Scientist: This site on ribosome-binding factor A from Bacteroidota mixes aromatic and aliphatic side chains with polar groups and charges. How does a minibinder cover the greasy parts without stripping water from polar groups and leaving them unpaired?

The target sequence is: MQSTFITNIWASIFKKMEQQSTRQQKVASLIQKDFSALLTKEAAGLVHGSLVTVSAVTMSPDLSLARVYLSIFPFANAQATLKKLRTNVPFLRLELGKKVKNQLRIVPEIALFLDDSLERLEHLEKLMEN

The starting binder is: NNSDAEDEDEKERLRIMIQRVDFAGKSFVFMINYLIKQTRKAGGGGAAARRIANLERLKELQKGMAQDMRSSVQSSLDAI

Structure prediction before any mutation:
Amino acid sequence: MQSTFITNIWASIFKKMEQQSTRQQKVASLIQKDFSALLTKEAAGLVHGSLVTVSAVTMSPDLSLARVYLSIFPFANAQATLKKLRTNVPFLRLELGKKVKNQLRIVPEIALFLDDSLERLEHLEKLMEN
Amino acid sequence: NNSDAEDEDEKERLRIMIQRVDFAGKSFVFMINYLIKQTRKAGGGGAAARRIANLERLKELQKGMAQDMRSSVQSSLDAI
Repeated sequence: MQSTFITNIWASIFKKMEQQSTRQQKVASLIQKDFSALLTKEAAGLVHGSLVTVSAVTMSPDLSLARVYLSIFPFANAQATLKKLRTNVPFLRLELGKKVKNQLRIVPEIALFLDDSLERLEHLEKLMEN
Repeated sequence: NNSDAEDEDEKERLRIMIQRVDFAGKSFVFMINYLIKQTRKAGGGGAAARRIANLERLKELQKGMAQDMRSSVQSSLDAI
């Protein structure tokens, strides 16, 4: 299973990065950092009971949309936590805007997705134990 | 000329990629360390010890992959 680069999130992250322009990458990097901080501070109540990290961010070519990919633990709670976060996107976007207002004239729309790469890797490790 | 401006843009893109690789690597390590901690708290003797050993191996493999990606991007940057 662990033969090369192909088995984990790194291949996915690298492919997404290579497809993005300098401007897309710059905005994506900013959002990844500030959205991560938001999840531990202003949005901590929304994710209480779960650990949520930002795996990746991609930007649309016109910078109007940020796709934010989240890793969520416990894995059993991932869909429910994602749904709660999606319901609260207007709040999350408002708080993100406060953090990035000095760098971005217009705050992008936010779409949230689940990244289950770590769950899949751990599942494969369990199969190899048997 | 236009070639110089294209080179400077590509350098900036590659520098940002290095930052994003570094950030993602830290996020992965953080999540794996959290799983190790939770496994220790739950206990379970030999099964817990095996899971922790596998998670430690996964962590080291992931660190190696992140370093390889970072080094590849750095080599491309140095070539410009």

Colleague: It lays two helices across the target's helices and strands, and each variant is compared with the current lead, the best design so far. All structures and effects on binding here are computed, not measured.

Scientist: What does R13H do in the binder's first helix?

Colleague: Predicted affinity decreases sharply. Binder Arg13 rests against target Thr22, while the histidine variant has no reliable modelled placement. Histidine is shorter and mostly neutral, so reach or charge may matter here.

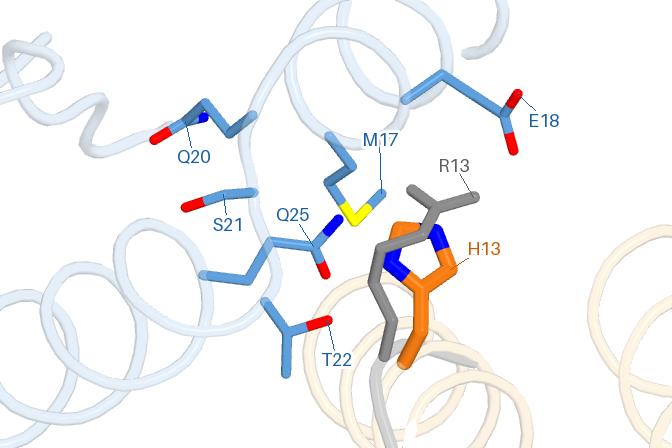
R13H near target Glu18, Gln20, Thr22 and Gln25, with the old side chain gray, the new one orange and target residues blue. Only one of the repeated predictions is pictured each time, with dashes for its possible hydrogen bonds; some don't hold up in repeat predictions, and the text doesn't count them.

Scientist: How about F30Y with L55F?

Colleague: Predicted binding is about the same, so the current lead stays. In the first helix, Phe30 touches target Leu51 and Thr53, whereas tyrosine keeps only Leu51. In the second, Phe55 leans on target Glu122, which leucine only grazes. These shifts may be minor, or may cancel.

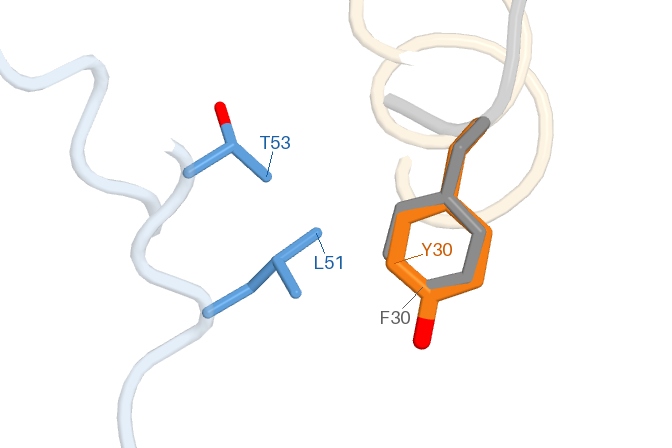
F30Y beside target Leu51 and Thr53.

Scientist: And F28M, in the first helix?

Colleague: Predicted affinity holds steady. Phe28 lies against target Leu118, while the flexible methionine meets target Trp10 instead, and binder Leu35 also loses Leu118. The ring seems dispensable, but the edit is not kept.

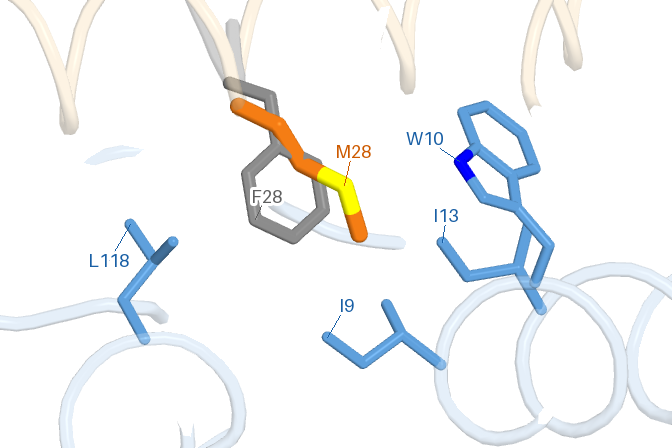
F28M among target Ile9, Trp10, Ile13 and Leu118.

Scientist: What happens with R20A and V21A in that helix?

Colleague: Predicted binding is far weaker. In the current lead, Arg20 lies along target Met17 and Gln25 and hydrogen-bonds to the backbone of target Val57, while Val21 touches target Trp10. Alanines would probably fall short of these partners, but the variant has no dependable pose, and neither edit can be blamed alone.

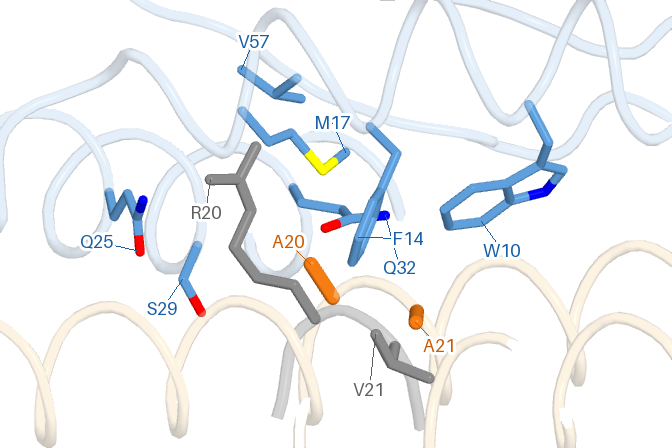
R20A and V21A with target Trp10, Met17, Gln25 and Val57.

Scientist: What about N54R, in the second helix?

Colleague: Predicted affinity increases greatly, and this becomes the current lead. Asn54 hydrogen-bonds to target Glu129. Arginine forms salt bridges with target Glu122 and Glu129 and lies along Glu125 and Lys126. Binder Arg57 also pairs with Glu125, though binder Met31 loses some packing. A long, positive side chain plausibly suits this helix face, where glutamates recur on successive turns.

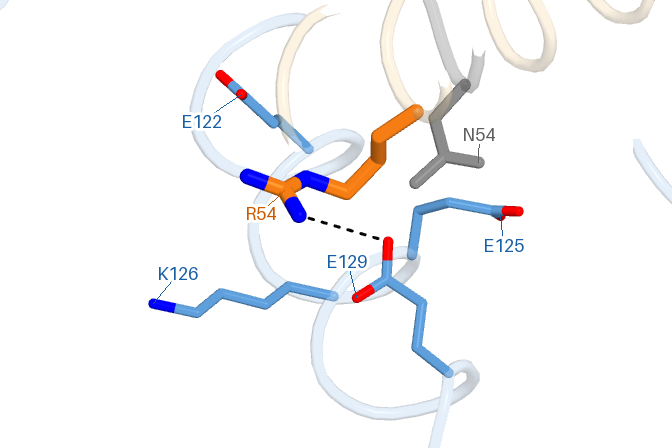
N54R with target Glu122, Glu125, Lys126 and Glu129.

Scientist: And L58I, one turn along?

Colleague: No real change in affinity is predicted, and leucine stays. Leu58 contacts target Leu121 and Glu122, and isoleucine adds Leu118 and Glu125. Touching more residues need not mean a better fit.

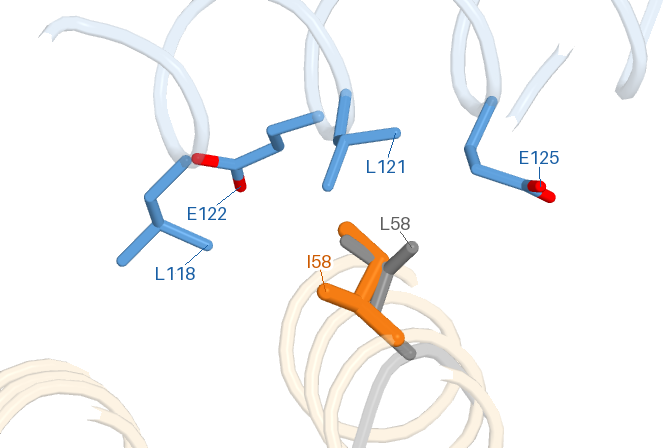
L58I with target Leu118, Leu121, Glu122 and Glu125.

Scientist: What do A24M and L35I do in the first helix?

Colleague: They are expected to enhance affinity, and both are carried forward. Ala24 reaches only target Trp10, while methionine extends to Ile13, Met17 and Ala56 of the target as well. Ile35 keeps leucine's contacts with target Phe73 and Phe75 but gives up Leu118. Filling a hydrophobic hollow with Met24 is a plausible explanation, though no variant isolates it.

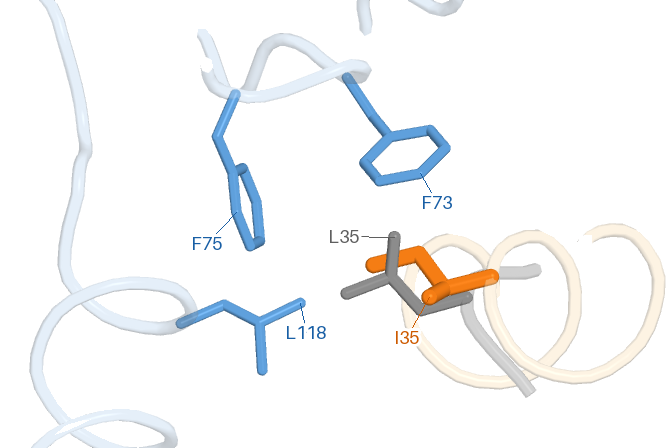
L35I beside target Phe73, Phe75 and Leu118.

Scientist: Suppose that helix takes M24H and M31Q?

Colleague: Predicted binding is weaker, so both methionines stay. His24 hydrogen-bonds to the backbone of target Ser55 but leaves target Met17 and Ala56. Gln31 hydrogen-bonds to target Ser71 and touches Thr53, giving up methionine's contacts with Leu51, Ile72 and Phe73. The new bonds may not repay the lost packing and the cost of burying polar groups.

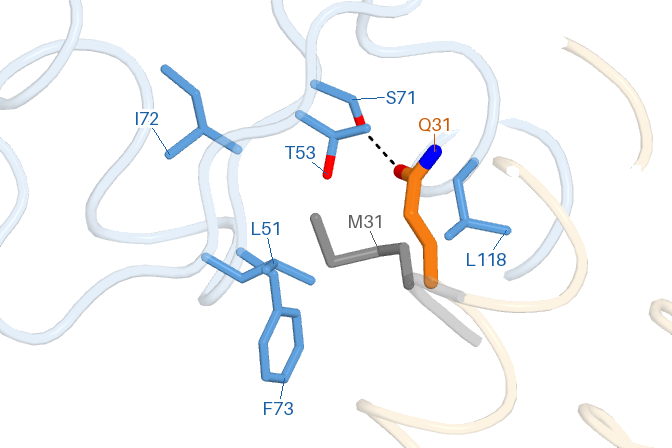
M31Q among target Leu51, Thr53, Ser71, Ile72, Phe73 and Leu118.

Scientist: How does R20S with R57Y fare?

Colleague: Predicted affinity is essentially unchanged, and neither is kept. Ser20 still touches target Met17 but lacks arginine's hydrogen bonds to target Gln20, Gln25 and Val57. Tyr57 replaces a salt bridge to target Glu125 with packing. The contacts do not explain why these losses are tolerated.

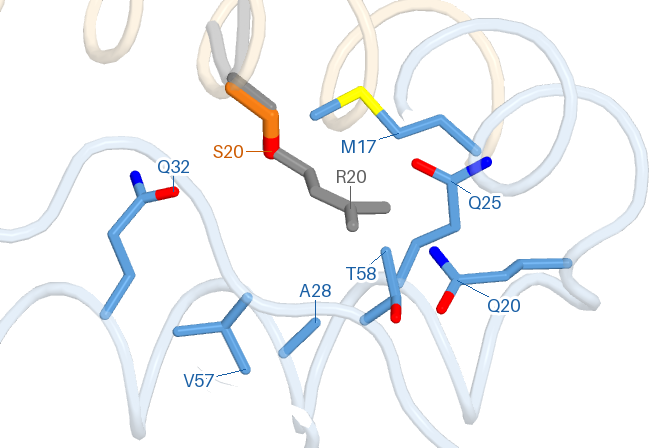
R20S near target Met17, Gln20, Gln25 and Val57.

Scientist: And R20Q with Q62K?

Colleague: Predicted binding stays level, leaving the current lead in place. Binder Gln20 trades arginine's hydrogen bonds for others to target Ser29 and Gln32. In the second helix, Lys62 keeps glutamine's contact with target Leu121 and adds Trp10. Arginine appears replaceable at position 20, at least alongside these companion edits.

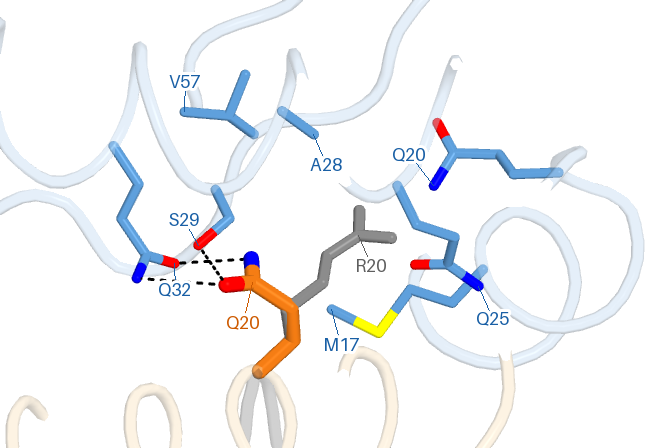
R20Q near target Met17, Gln25, Ser29 and Gln32.

Scientist: What comes of D9V and Q62V?

Colleague: They are expected to leave affinity much as it is, and are not retained. Early in the first helix, Val9 loses aspartate's side-chain hydrogen bond to target Thr22 but preserves the backbone one, which needs no particular side chain. Position 62 shifts from target Leu121 to Trp10, perhaps an even exchange.

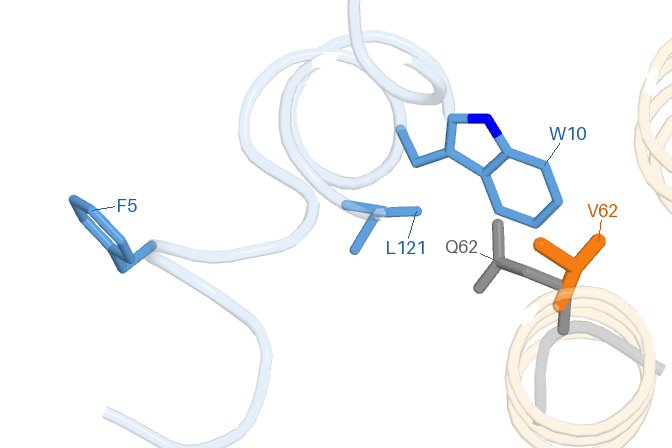
Q62V with target Phe5, Trp10 and Leu121.

Scientist: What about I16D together with M69I?

Colleague: Predicted affinity decreases. In the first helix, Ile16 sits against target Gln25 and Lys26, which aspartate only brushes, and binder Met17 and Arg20 lose packing against Gln25 too. In the second, Ile69 keeps methionine's contact with target Phe14 and adds Ile6. A short carboxylate may cover the carbon stems of Gln25 and Lys26 poorly, although either edit could contribute.

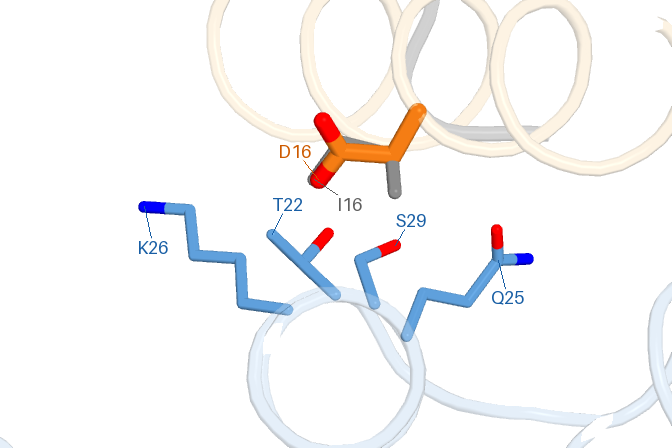
I16D with target Thr22, Gln25, Lys26 and Ser29.

Scientist: And D68E, in the second helix?

Colleague: Binding is predicted to be comparable, and aspartate stays. Neither side chain keeps a lasting contact with the target, and the charge is the same.

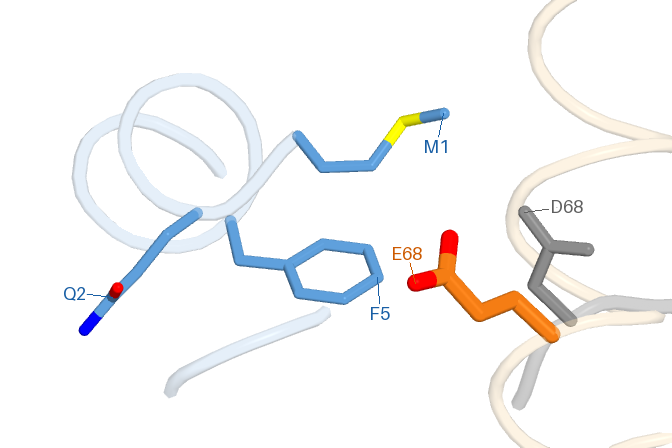
D68E with target Met1, Gln2 and Phe5.

Scientist: How do I16L and M65A compare?

Colleague: Predicted affinity hardly moves, so neither is adopted. Leu16 covers target Gln25 and Lys26 as isoleucine does, suggesting that either aliphatic shape serves. Position 65, in the second helix, has no persistent partner in this comparison, as methionine or alanine.

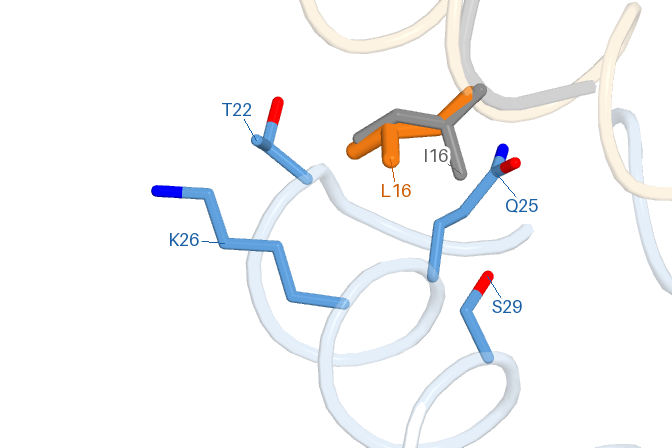
I16L with target Thr22, Gln25, Lys26 and Ser29.

Scientist: What does R13Q do?

Colleague: It is expected to reduce affinity. In the current lead, Arg13 hydrogen-bonds to the backbone of target Glu18 and Gln20 and lies along Ser21, Thr22 and Gln25. Glutamine retains only the Gln20 bond and the Thr22 contact. Together with the histidine result, this suggests that arginine's long reach and spread of donors suit the backbone carbonyls around this loop.

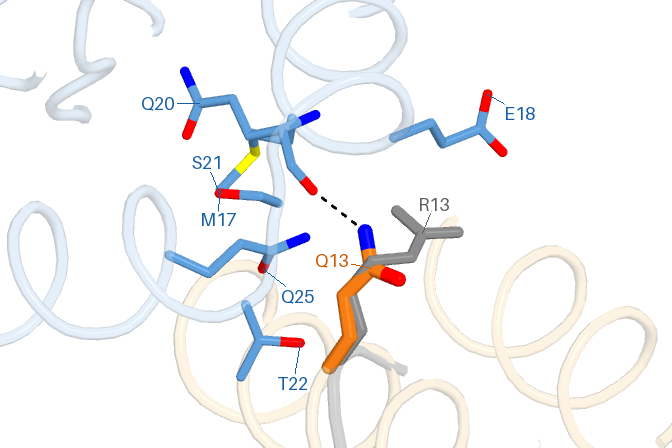
R13Q near target Glu18, Gln20, Ser21, Thr22 and Gln25.

Scientist: And F23T, midway along the first helix?

Colleague: Predicted binding is similar, and phenylalanine stays. Phe23 covers target Gln32, Val54 and Ser55, while threonine just skims Gln32, and binder Ser27 loses its hydrogen bond to the Val54 backbone. Why this costs so little is not evident from the contacts.

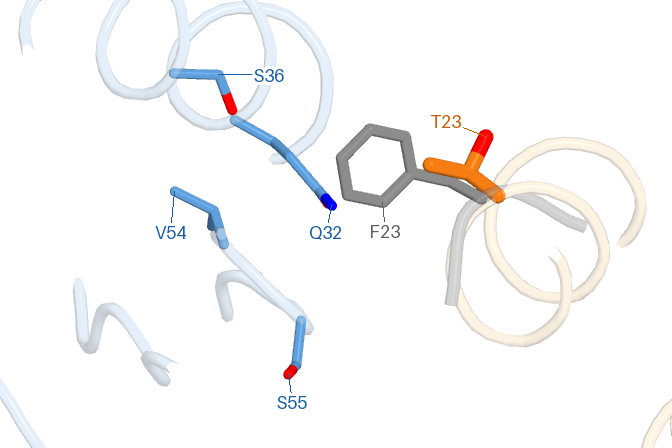
F23T with target Gln32, Ser36, Val54 and Ser55.

Scientist: What follows from R51D and R54M in the second helix?

Colleague: A large decrease in predicted affinity. In the current lead, both arginines form salt bridges with target Glu122, and Arg54 also pairs with Glu129. The variant cannot be placed with confidence, so its contacts are unknown. Removing two positive charges and adding a negative one beside these glutamates probably spoils the charge match, though the edits' shares cannot be separated.

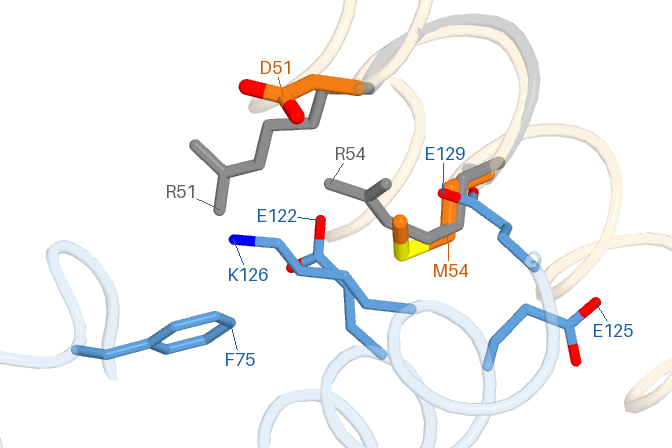
R51D and R54M laid onto the earlier design's pose, near target Glu122, Glu125, Lys126 and Glu129.

Scientist: How about F30W with V73E?

Colleague: Weaker binding is predicted. The bulkier Trp30 scarcely meets target Leu51, whereas phenylalanine sits against Leu51 and Thr53. Late in the second helix, Val73 touches target Phe14, while glutamate brings a negative charge close to target Glu18. Poor fit, repulsion or both may be responsible, and binder Arg13 loses some contacts as well.

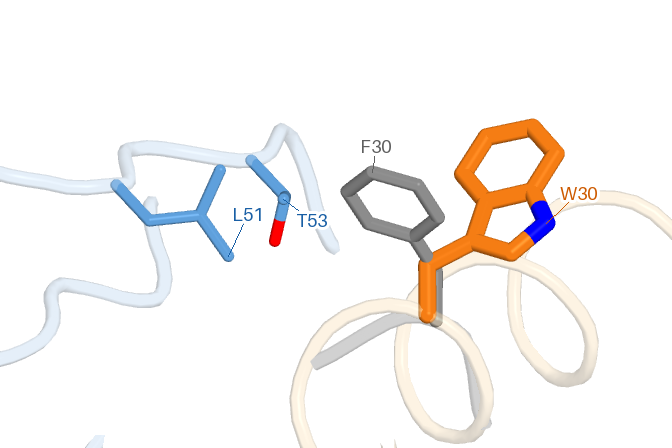
F30W beside target Leu51 and Thr53.

Scientist: And F28A with Q62K?

Colleague: Predicted binding is stronger, and both edits enter the current lead. Phe28 contacts target Trp10, Leu118 and Leu121, while alanine keeps only Trp10. Lys62 retains target Leu121 and adds Trp10 and a hydrogen bond to Ser117, and binder Leu58 picks up Leu118. Since Q62K brings no net gain alongside R20Q, removing the ring may give lysine room to settle, but neither edit appears alone.

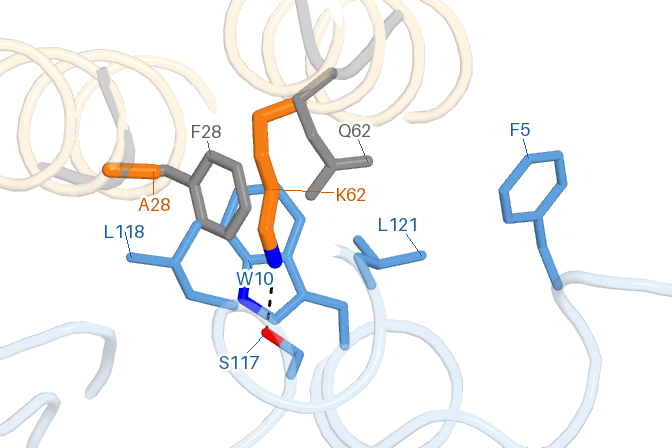
F28A and Q62K with target Trp10, Ser117, Leu118 and Leu121.

Scientist: Which design comes out best overall?

Colleague: The one carrying A24M, F28A, L35I, N54R and Q62K. Its predicted binding is far stronger than the starting binder's, and its interface is modelled with confidence.

Its sequence is: NNSDAEDEDEKERLRIMIQRVDFMGKSAVFMINYIIKQTRKAGGGGAAARRIARLERLKELKKGMAQDMRSSVQSSLDAI

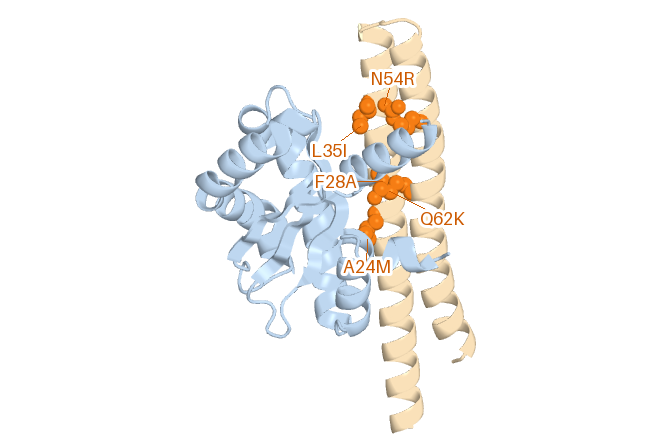
The whole final complex, with the target pale blue, the binder pale orange and side chains that differ from the start as orange spheres.

Scientist: So what does this target want from a binder?

Colleague: The predictions most clearly favor arginine at binder position 13, for the backbone around target Glu18 and Gln20, and at 54, flanked by Arg51 and Arg57, for target Glu122, Glu125 and Glu129.

On the less direct evidence of paired edits, they favor a nonpolar face. Binder Met24 reaches target Trp10, Ile13, Met17 and Ala56, while binder Phe30, Met31 and Ile35 cover the surface around target Leu51 and Phe73. Isoleucine or leucine at 16 suits target Gln25 and Lys26, and valines at 21 and 73 meet target Phe14. A small residue at 28 is favored together with lysine at 62, while binder positions 9, 20, 23, 58, 65 and 68 tolerate some change.

The predictions argue against shortening Arg13, cutting 20 and 21 to alanine together, making the nonpolar face polar, or placing acidic side chains beside the target's glutamates.